Side chain replacements in a minibinder against an SMI1/KNR4 family protein

The target is an SMI1/KNR4 family protein from Xanthocytophaga.

Target sequence: MEFISYPDLCVLLHETFPRYPLDRLNRYDITPATFEKIAELYNLPLPYKELPELLAFEEDTEKLYTKLFGETSVKDGKLIIITDEFIKEKKFAVMGSSYLHTFIHDYYSETYGMSLFQPLDVVFWYVDQKLLLLVHHEGYYAWLSYNWCKRNIR

Starting binder: SKEEIKAIAKEIYFEVQENWRIKRDLASEVHENGGEDPELEAEYDIAEAKFDVVSDKYKALKKALK

A model of the two together, with the target as the first chain:
């Protein structure tokens, strides 16, 4: 597990989505709303689904993990995780995606004293798969795919 | 008791959610304004500080339940 700096993350995002201005990335927190605007700029589907368990006080991290990731097959590759805690620290975890389950259960809660999935926002960016998971603080999530964009975007 | 701490933690958890929503709504307004409204940015800074206080309180309660 490594870390990417805030400025380097912003450059990487802008290189991936050049229609979204770098100065907005540098100035404002990177949240699901950021990717909602990106999806709009690129006319990408963003089908949010409800997950009421995200709103509950009681946490069942394994149940949430299974519901969020259990039906999506993502091959091993580069994963970047964006949370409010990482925004405050100005650096973001970078890992092989196969480490995610260990990261969630063993590292994040111990380090920050708060669940990765609750109650705040989190974004999982599968860089190699051109895929993002947006987990929204109001109890819904969406998978955003942009793989087809490389035919139209450069 | 742990039951009393848990009841308080539950109340604070919902305060964290509410203060996060307020902070996020203001961040959205600042974002839409392009950062050209100092009054709105000051409102955001206040909301962020309030959220940080409630969030720190919640984390302390969760630690006490452990």

All structures and outcomes here are computed rather than measured, with each effect judged by comparing predicted interfaces.

What does R24N/K59M do, given that binder Arg24 and Lys59 form salt bridges with target Asp29 and Glu85, respectively?

Prediction: Binding is much weaker, and no reliable complex emerges. Losing two charges that complement acidic target residues may be the cause.

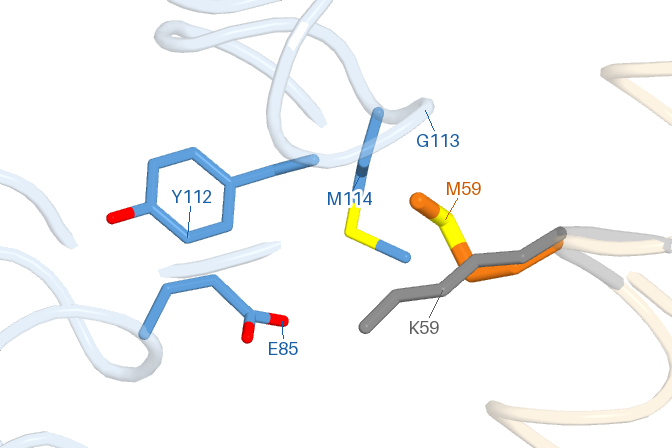
K59M overlaid on the earlier pose near target Glu85 and Met114, with the old side chain gray, the new one orange and target residues blue. The close-ups each come from a single predicted structure, whose polar contacts are dashed; the description keeps to bonds found in a majority of the models.

What follows from K10N/Y44H, where binder Lys10 rests on target Phe57 and Tyr44 hydrogen-bonds to target Asp29?

Prediction: Binding is reduced. Asn10 still meets Phe57, but the shorter His44 makes no lasting contact, and binder Trp20 loses its hydrogen bond to target His137. Either replacement could be responsible.

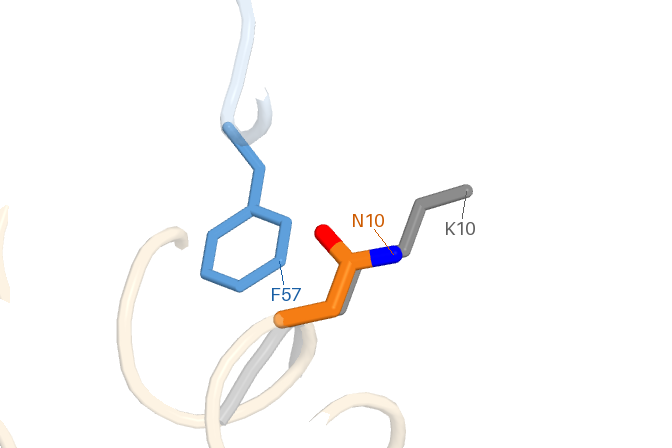
K10N beside target Phe57.

Binder Tyr58 lies against target Met114, and Lys66 pairs with target Glu110. How does Y58A/K66R fare?

Prediction: Binding is far weaker, with no dependable pose. Alanine removes the ring covering Met114, though the arginine may also contribute.

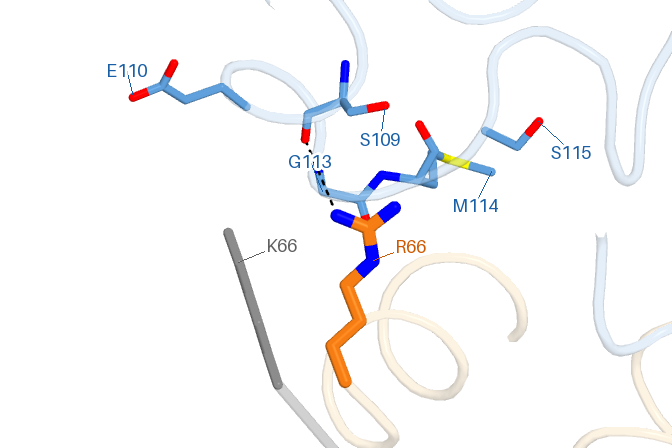
K66R near target Ser109, Glu110 and Met114.

What about W20R/G34L? Binder Trp20 sits among target Asp84, Leu120, Asp121 and His137, while Gly34 grazes target Arg27 and Tyr28.

Prediction: Binding is greatly reduced. Arg20 pairs with Asp84 and Leu34 reaches target Lys37, but binder Lys23 loses its own bridge to Asp84. The site may prefer an aromatic ring, or the loop may need glycine's flexibility.

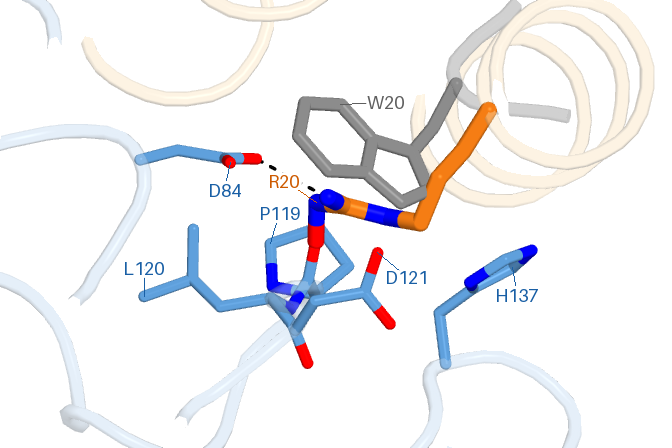
W20R among target Asp84, Leu120, Asp121 and His137.

Does S28N matter, when binder Ser28 has no regular contact with the target?

Prediction: Binding is weaker. Asn28 makes no lasting contact either, yet binder Gln17 loses its hydrogen bond to the backbone of target Leu55. The effect is presumably indirect.

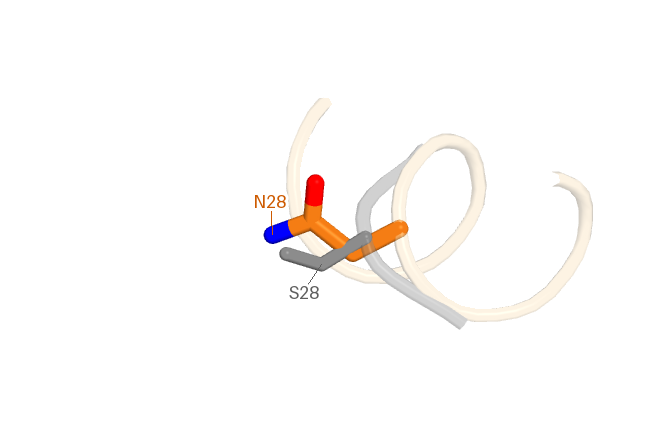
S28N, with no target residue close enough to show.

Binder Val30 leans on target Tyr28. What does V30N bring?

Prediction: Binding is improved, and this becomes the best design so far, carrying Asn30 forward. Asparagine leans on the same ring, so the contacts leave the gain unexplained.

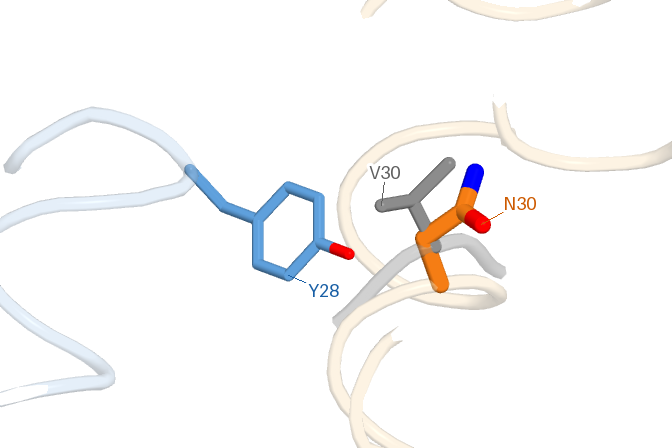
V30N beside target Tyr28.

What happens with K62M, at a binder lysine that forms a salt bridge with target Glu59?

Prediction: Binding is much weaker. Met62 finds no steady partner, and the binder shifts, pulling its Lys6 and Ala9 off target Phe57. The charge pair probably helps hold the helices in place.

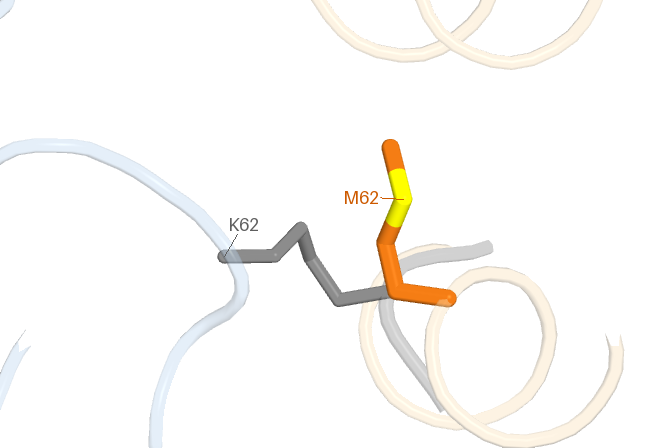
K62M with the two binders overlaid and no target residue close enough to show.

Binder His31 hydrogen-bonds to target Tyr20 and contacts target Arg24, Tyr28 and Lys37. What is the effect of H31M?

Prediction: Binding is sharply reduced. Met31 keeps only Tyr28, and the binder again shifts away from target Phe57. In this design, the histidine's polar contacts appear to steady the pose.

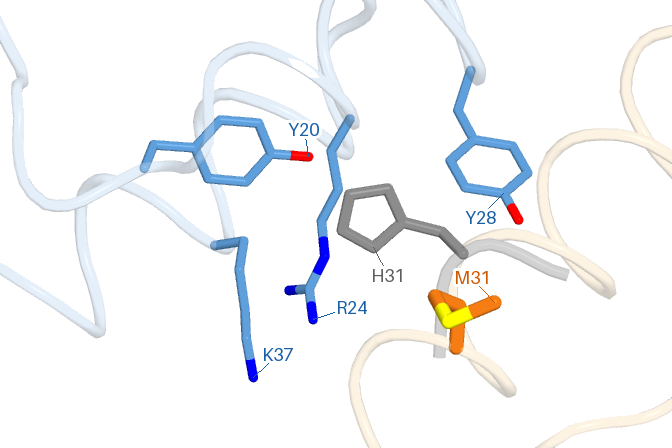
H31M among target Tyr20, Arg24, Tyr28 and Lys37.

How does Q17K/K59R turn out? Binder Gln17 touches target Pro119 and bonds to the backbone of target Leu55, while Lys59 pairs with target Glu85.

Prediction: Binding is far weaker. In a shifted pose, Lys17 pairs with target Asp84 and Glu85, and Arg59 lies against target Tyr112. These acids may draw the new lysine out of position, but neither replacement is tested alone.

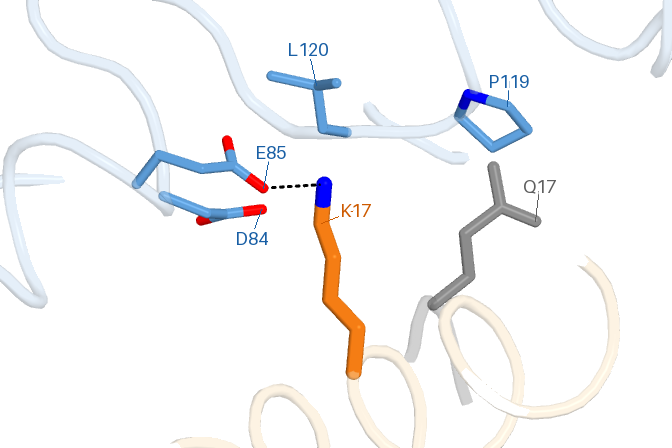
Q17K with the two binders overlaid, near target Asp84, Glu85, Pro119 and Leu120.

Binder Ala9 sits against target Phe57, and Glu41 pairs with target Arg27. What comes of A9V/E41Y?

Prediction: Binding is greatly reduced, and the binder has no convincing placement. Valine might crowd Phe57, and tyrosine cannot supply the salt bridge.

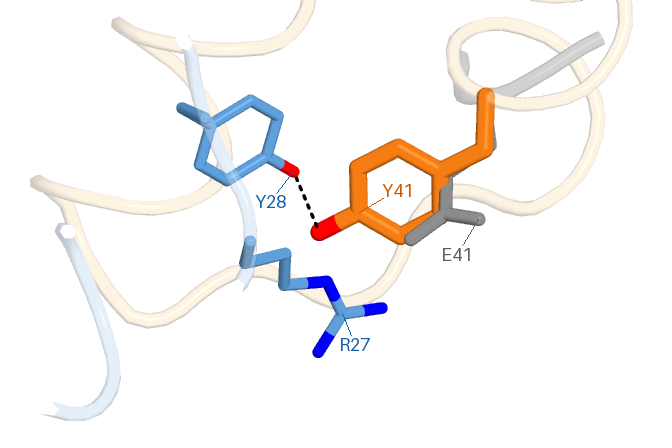
E41Y near target Arg27 and Tyr28.

What does Y13D/S55D do? Binder Tyr13 contacts target Ala56, Phe57, Gln118 and Pro119, while Ser55 brushes target Lys88 and Met114.

Prediction: Binding is much weaker, with no trustworthy pose. Both replacements put charge beside nonpolar groups, which is probably costly, and one also removes a well-seated ring.

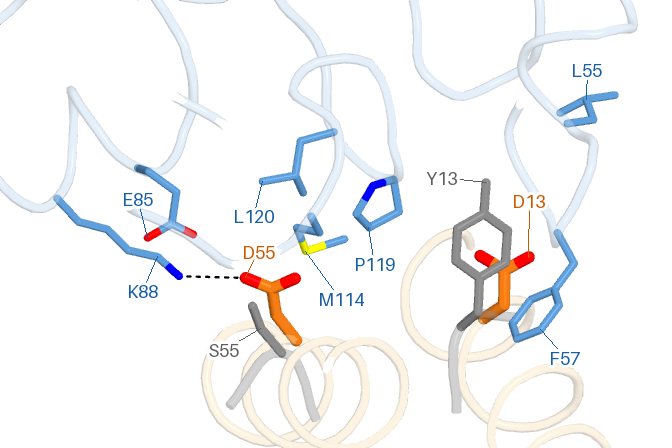
Y13D/S55D near target Phe57, Lys88, Met114 and Pro119.

Binder Arg21 only skims target His137 and Glu138, and Lys23 pairs with target Asp84. What about R21Y/K23R?

Prediction: Binding is sharply reduced. Tyr21 settles against His137 and Glu138, and Arg23 keeps the salt bridge, but binder Gln17, Trp20 and Lys62 each lose a polar contact. The bulkier groups may disturb the wider fit.

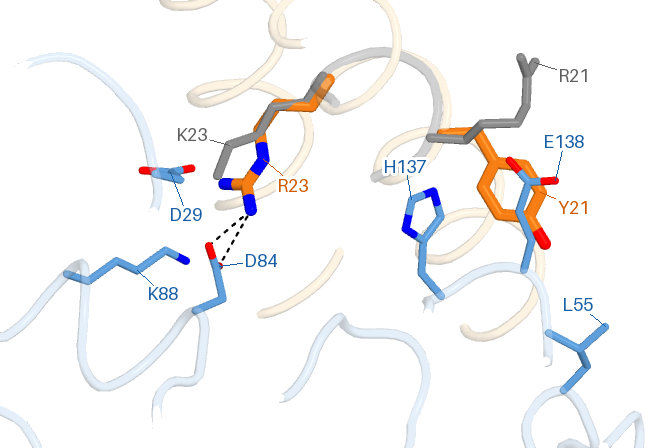
R21Y/K23R near target Asp84, His137 and Glu138.

What does K66R do by itself, at the terminal binder lysine that pairs with target Glu110?

Prediction: Binding is far weaker. Arg66 keeps the pairing and adds a hydrogen bond to the backbone of target Ser109, while distant binder Trp20 loses its bonds to target Asp121 and His137. The local contacts do not account for the decline.

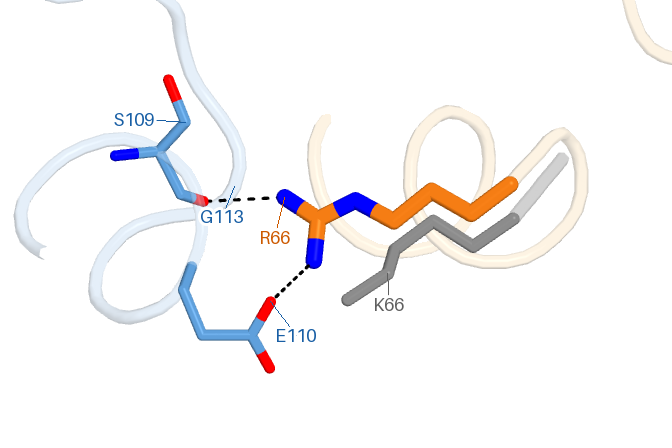
K66R near target Ser109, Glu110 and Gly113.

How does R24K/D52T fare? Binder Arg24 contacts target Asp29, Thr31, His137 and the Tyr28 backbone, and Asp52 pairs with target Lys88.

Prediction: Binding is greatly reduced. Lys24 retains Asp29 and Thr31 but gives up the other two, and Thr52 has no steady partner. Losing arginine's broad tip, the Lys88 salt bridge or both could explain it.

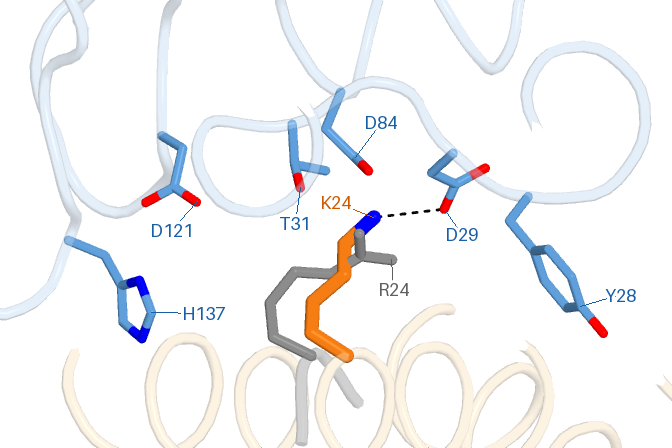
R24K near target Tyr28, Asp29, Thr31 and His137.

Binder His31 hydrogen-bonds to target Tyr20, and Tyr44 to target Asp29. What follows from H31W/Y44R?

Prediction: Binding is much weaker, and the complex cannot be modelled reliably. Tryptophan may be too large for the space, or arginine may be repelled by nearby target Arg27.

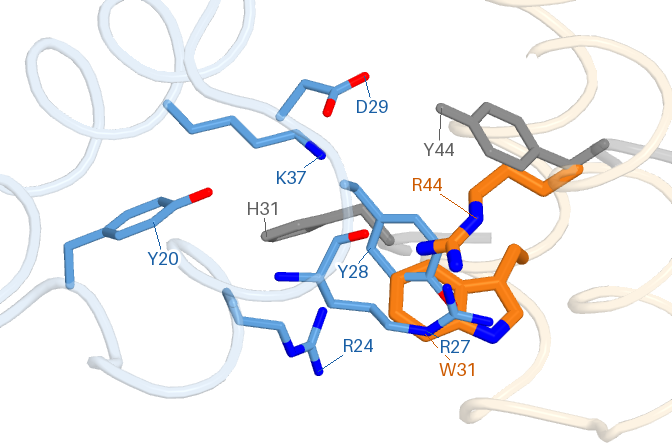
H31W/Y44R overlaid on the earlier pose near target Tyr20, Arg27, Tyr28 and Asp29.

Binder Phe14 makes only glancing contact with target Leu55 and Phe57. What is the effect of F14D?

Prediction: Binding is sharply reduced. Asp14 makes no lasting contact, and binder Tyr13 and Trp20 lose hydrogen bonds to the target. A charge probably suits this hydrophobic edge poorly.

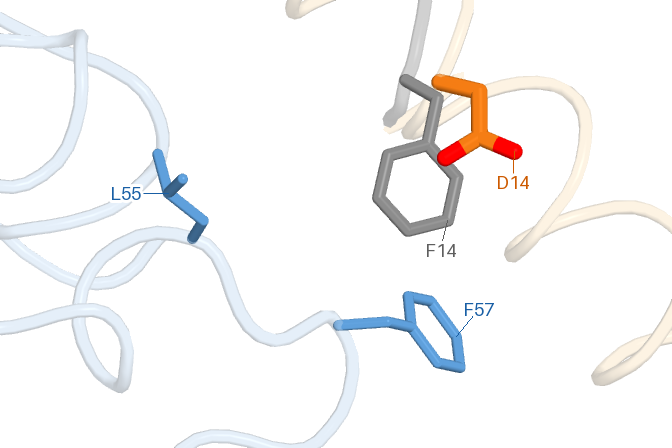
F14D near target Leu55 and Phe57.

What happens with Q17R/W20Y? Binder Gln17 meets target Leu55 and Pro119, while Trp20 hydrogen-bonds to target Asp121 and His137.

Prediction: Binding is stronger, and both replacements join the best design so far. Arg17 lies along Leu55 and Pro119 and bonds to the backbones of Pro119 and His137. Tyr20 keeps the tryptophan's packing and its bond to Asp121, and binder Arg21 gains a salt bridge with target Glu138. Arginine's reach and a smaller ring may work together.

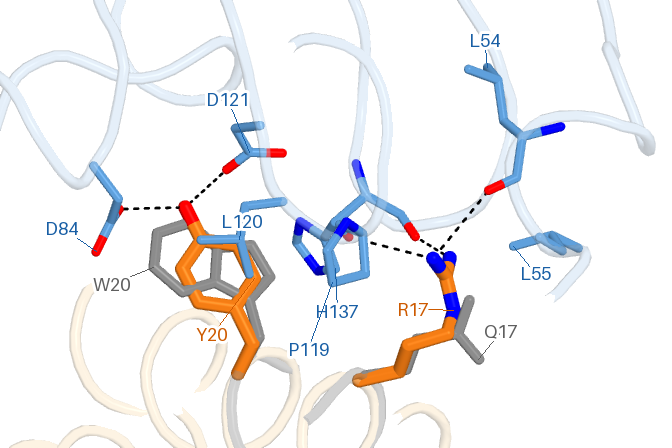
Q17R/W20Y among target Leu55, Asp84, Pro119, Asp121 and His137.

Binder Tyr20 now hydrogen-bonds to target Asp121, and Lys23 still pairs with target Asp84. What does Y20W/K23R bring?

Prediction: Binding is far weaker. Trp20 bonds to Asp84 instead, and Arg23 keeps the salt bridge, so the two may crowd the same acid. K23R has now appeared in two weaker variants, though never alone.

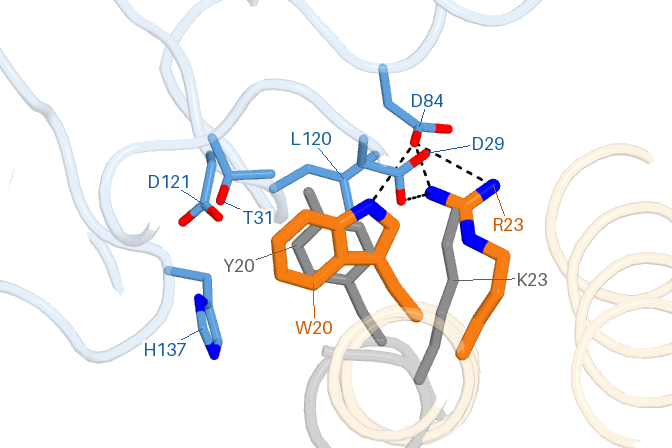
Y20W/K23R near target Asp84, Leu120, Asp121 and His137.

What comes of A27H/H31M, where binder Ala27 lightly touches target Tyr28, and His31 rests on target Arg24, Tyr28 and Lys37?

Prediction: Binding is improved, and both replacements are kept. His27 lies against target Tyr28 and Asp29 and bonds to the Asp29 backbone. Met31 touches Tyr28, and its backbone bonds to target Arg24. H31M alone reduced predicted binding in an earlier step, so context matters: His27 may compensate, and His31 had already lost its bond to target Tyr20.

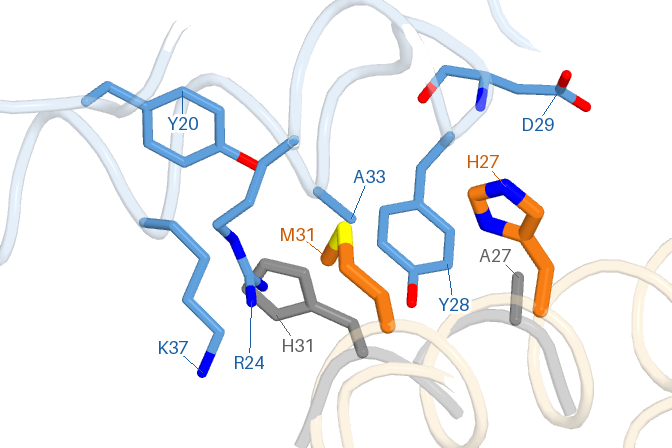
A27H/H31M near target Arg24, Tyr28, Asp29 and Lys37.

The best design overall carries Q17R/W20Y/A27H/V30N/H31M, and its predicted binding is much stronger than that of the starting binder.

Final binder: SKEEIKAIAKEIYFEVRENYRIKRDLHSENMENGGEDPELEAEYDIAEAKFDVVSDKYKALKKALK

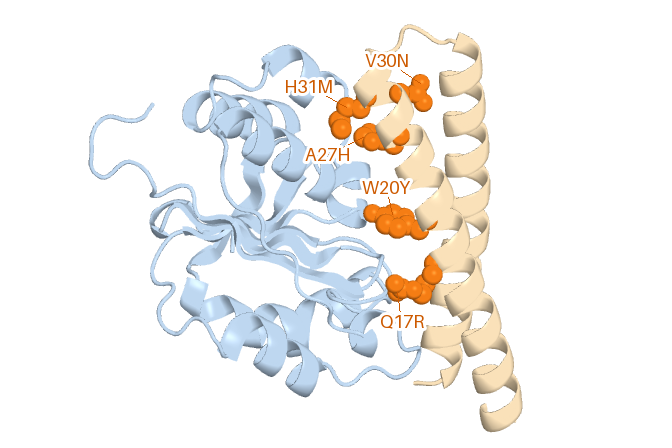
The final complex, with the target pale blue, the binder pale orange and the side chains that differ from the start as orange spheres.

What does this target want from a binder?

Along the binder's first helix, the predictions favor aromatic residues at 13 and 14 beside target Phe57, and Arg17 bonding to the target backbone together with Tyr20 between target Asp84 and Asp121. Binder Lys23 and Arg24 supply positive charge for target Asp84 and Asp29. Around target Tyr28, the favored set is binder His27, Asn30 and Met31, with methionine supported only in that company.

Further along, the predictions favor keeping binder Tyr58 on target Met114, and binder Glu41, Asp52, Lys59, Lys62 and Lys66 opposite target Arg27, Lys88, Glu85, Glu59 and Glu110, respectively. Of these, only 62 and 66 are tested singly.

The predictions argue against placing acids beside the target's hydrophobic patches, removing salt bridges, or treating lysine and arginine as interchangeable. Even binder positions with little or no target contact, such as 14 and 28, can affect predicted binding.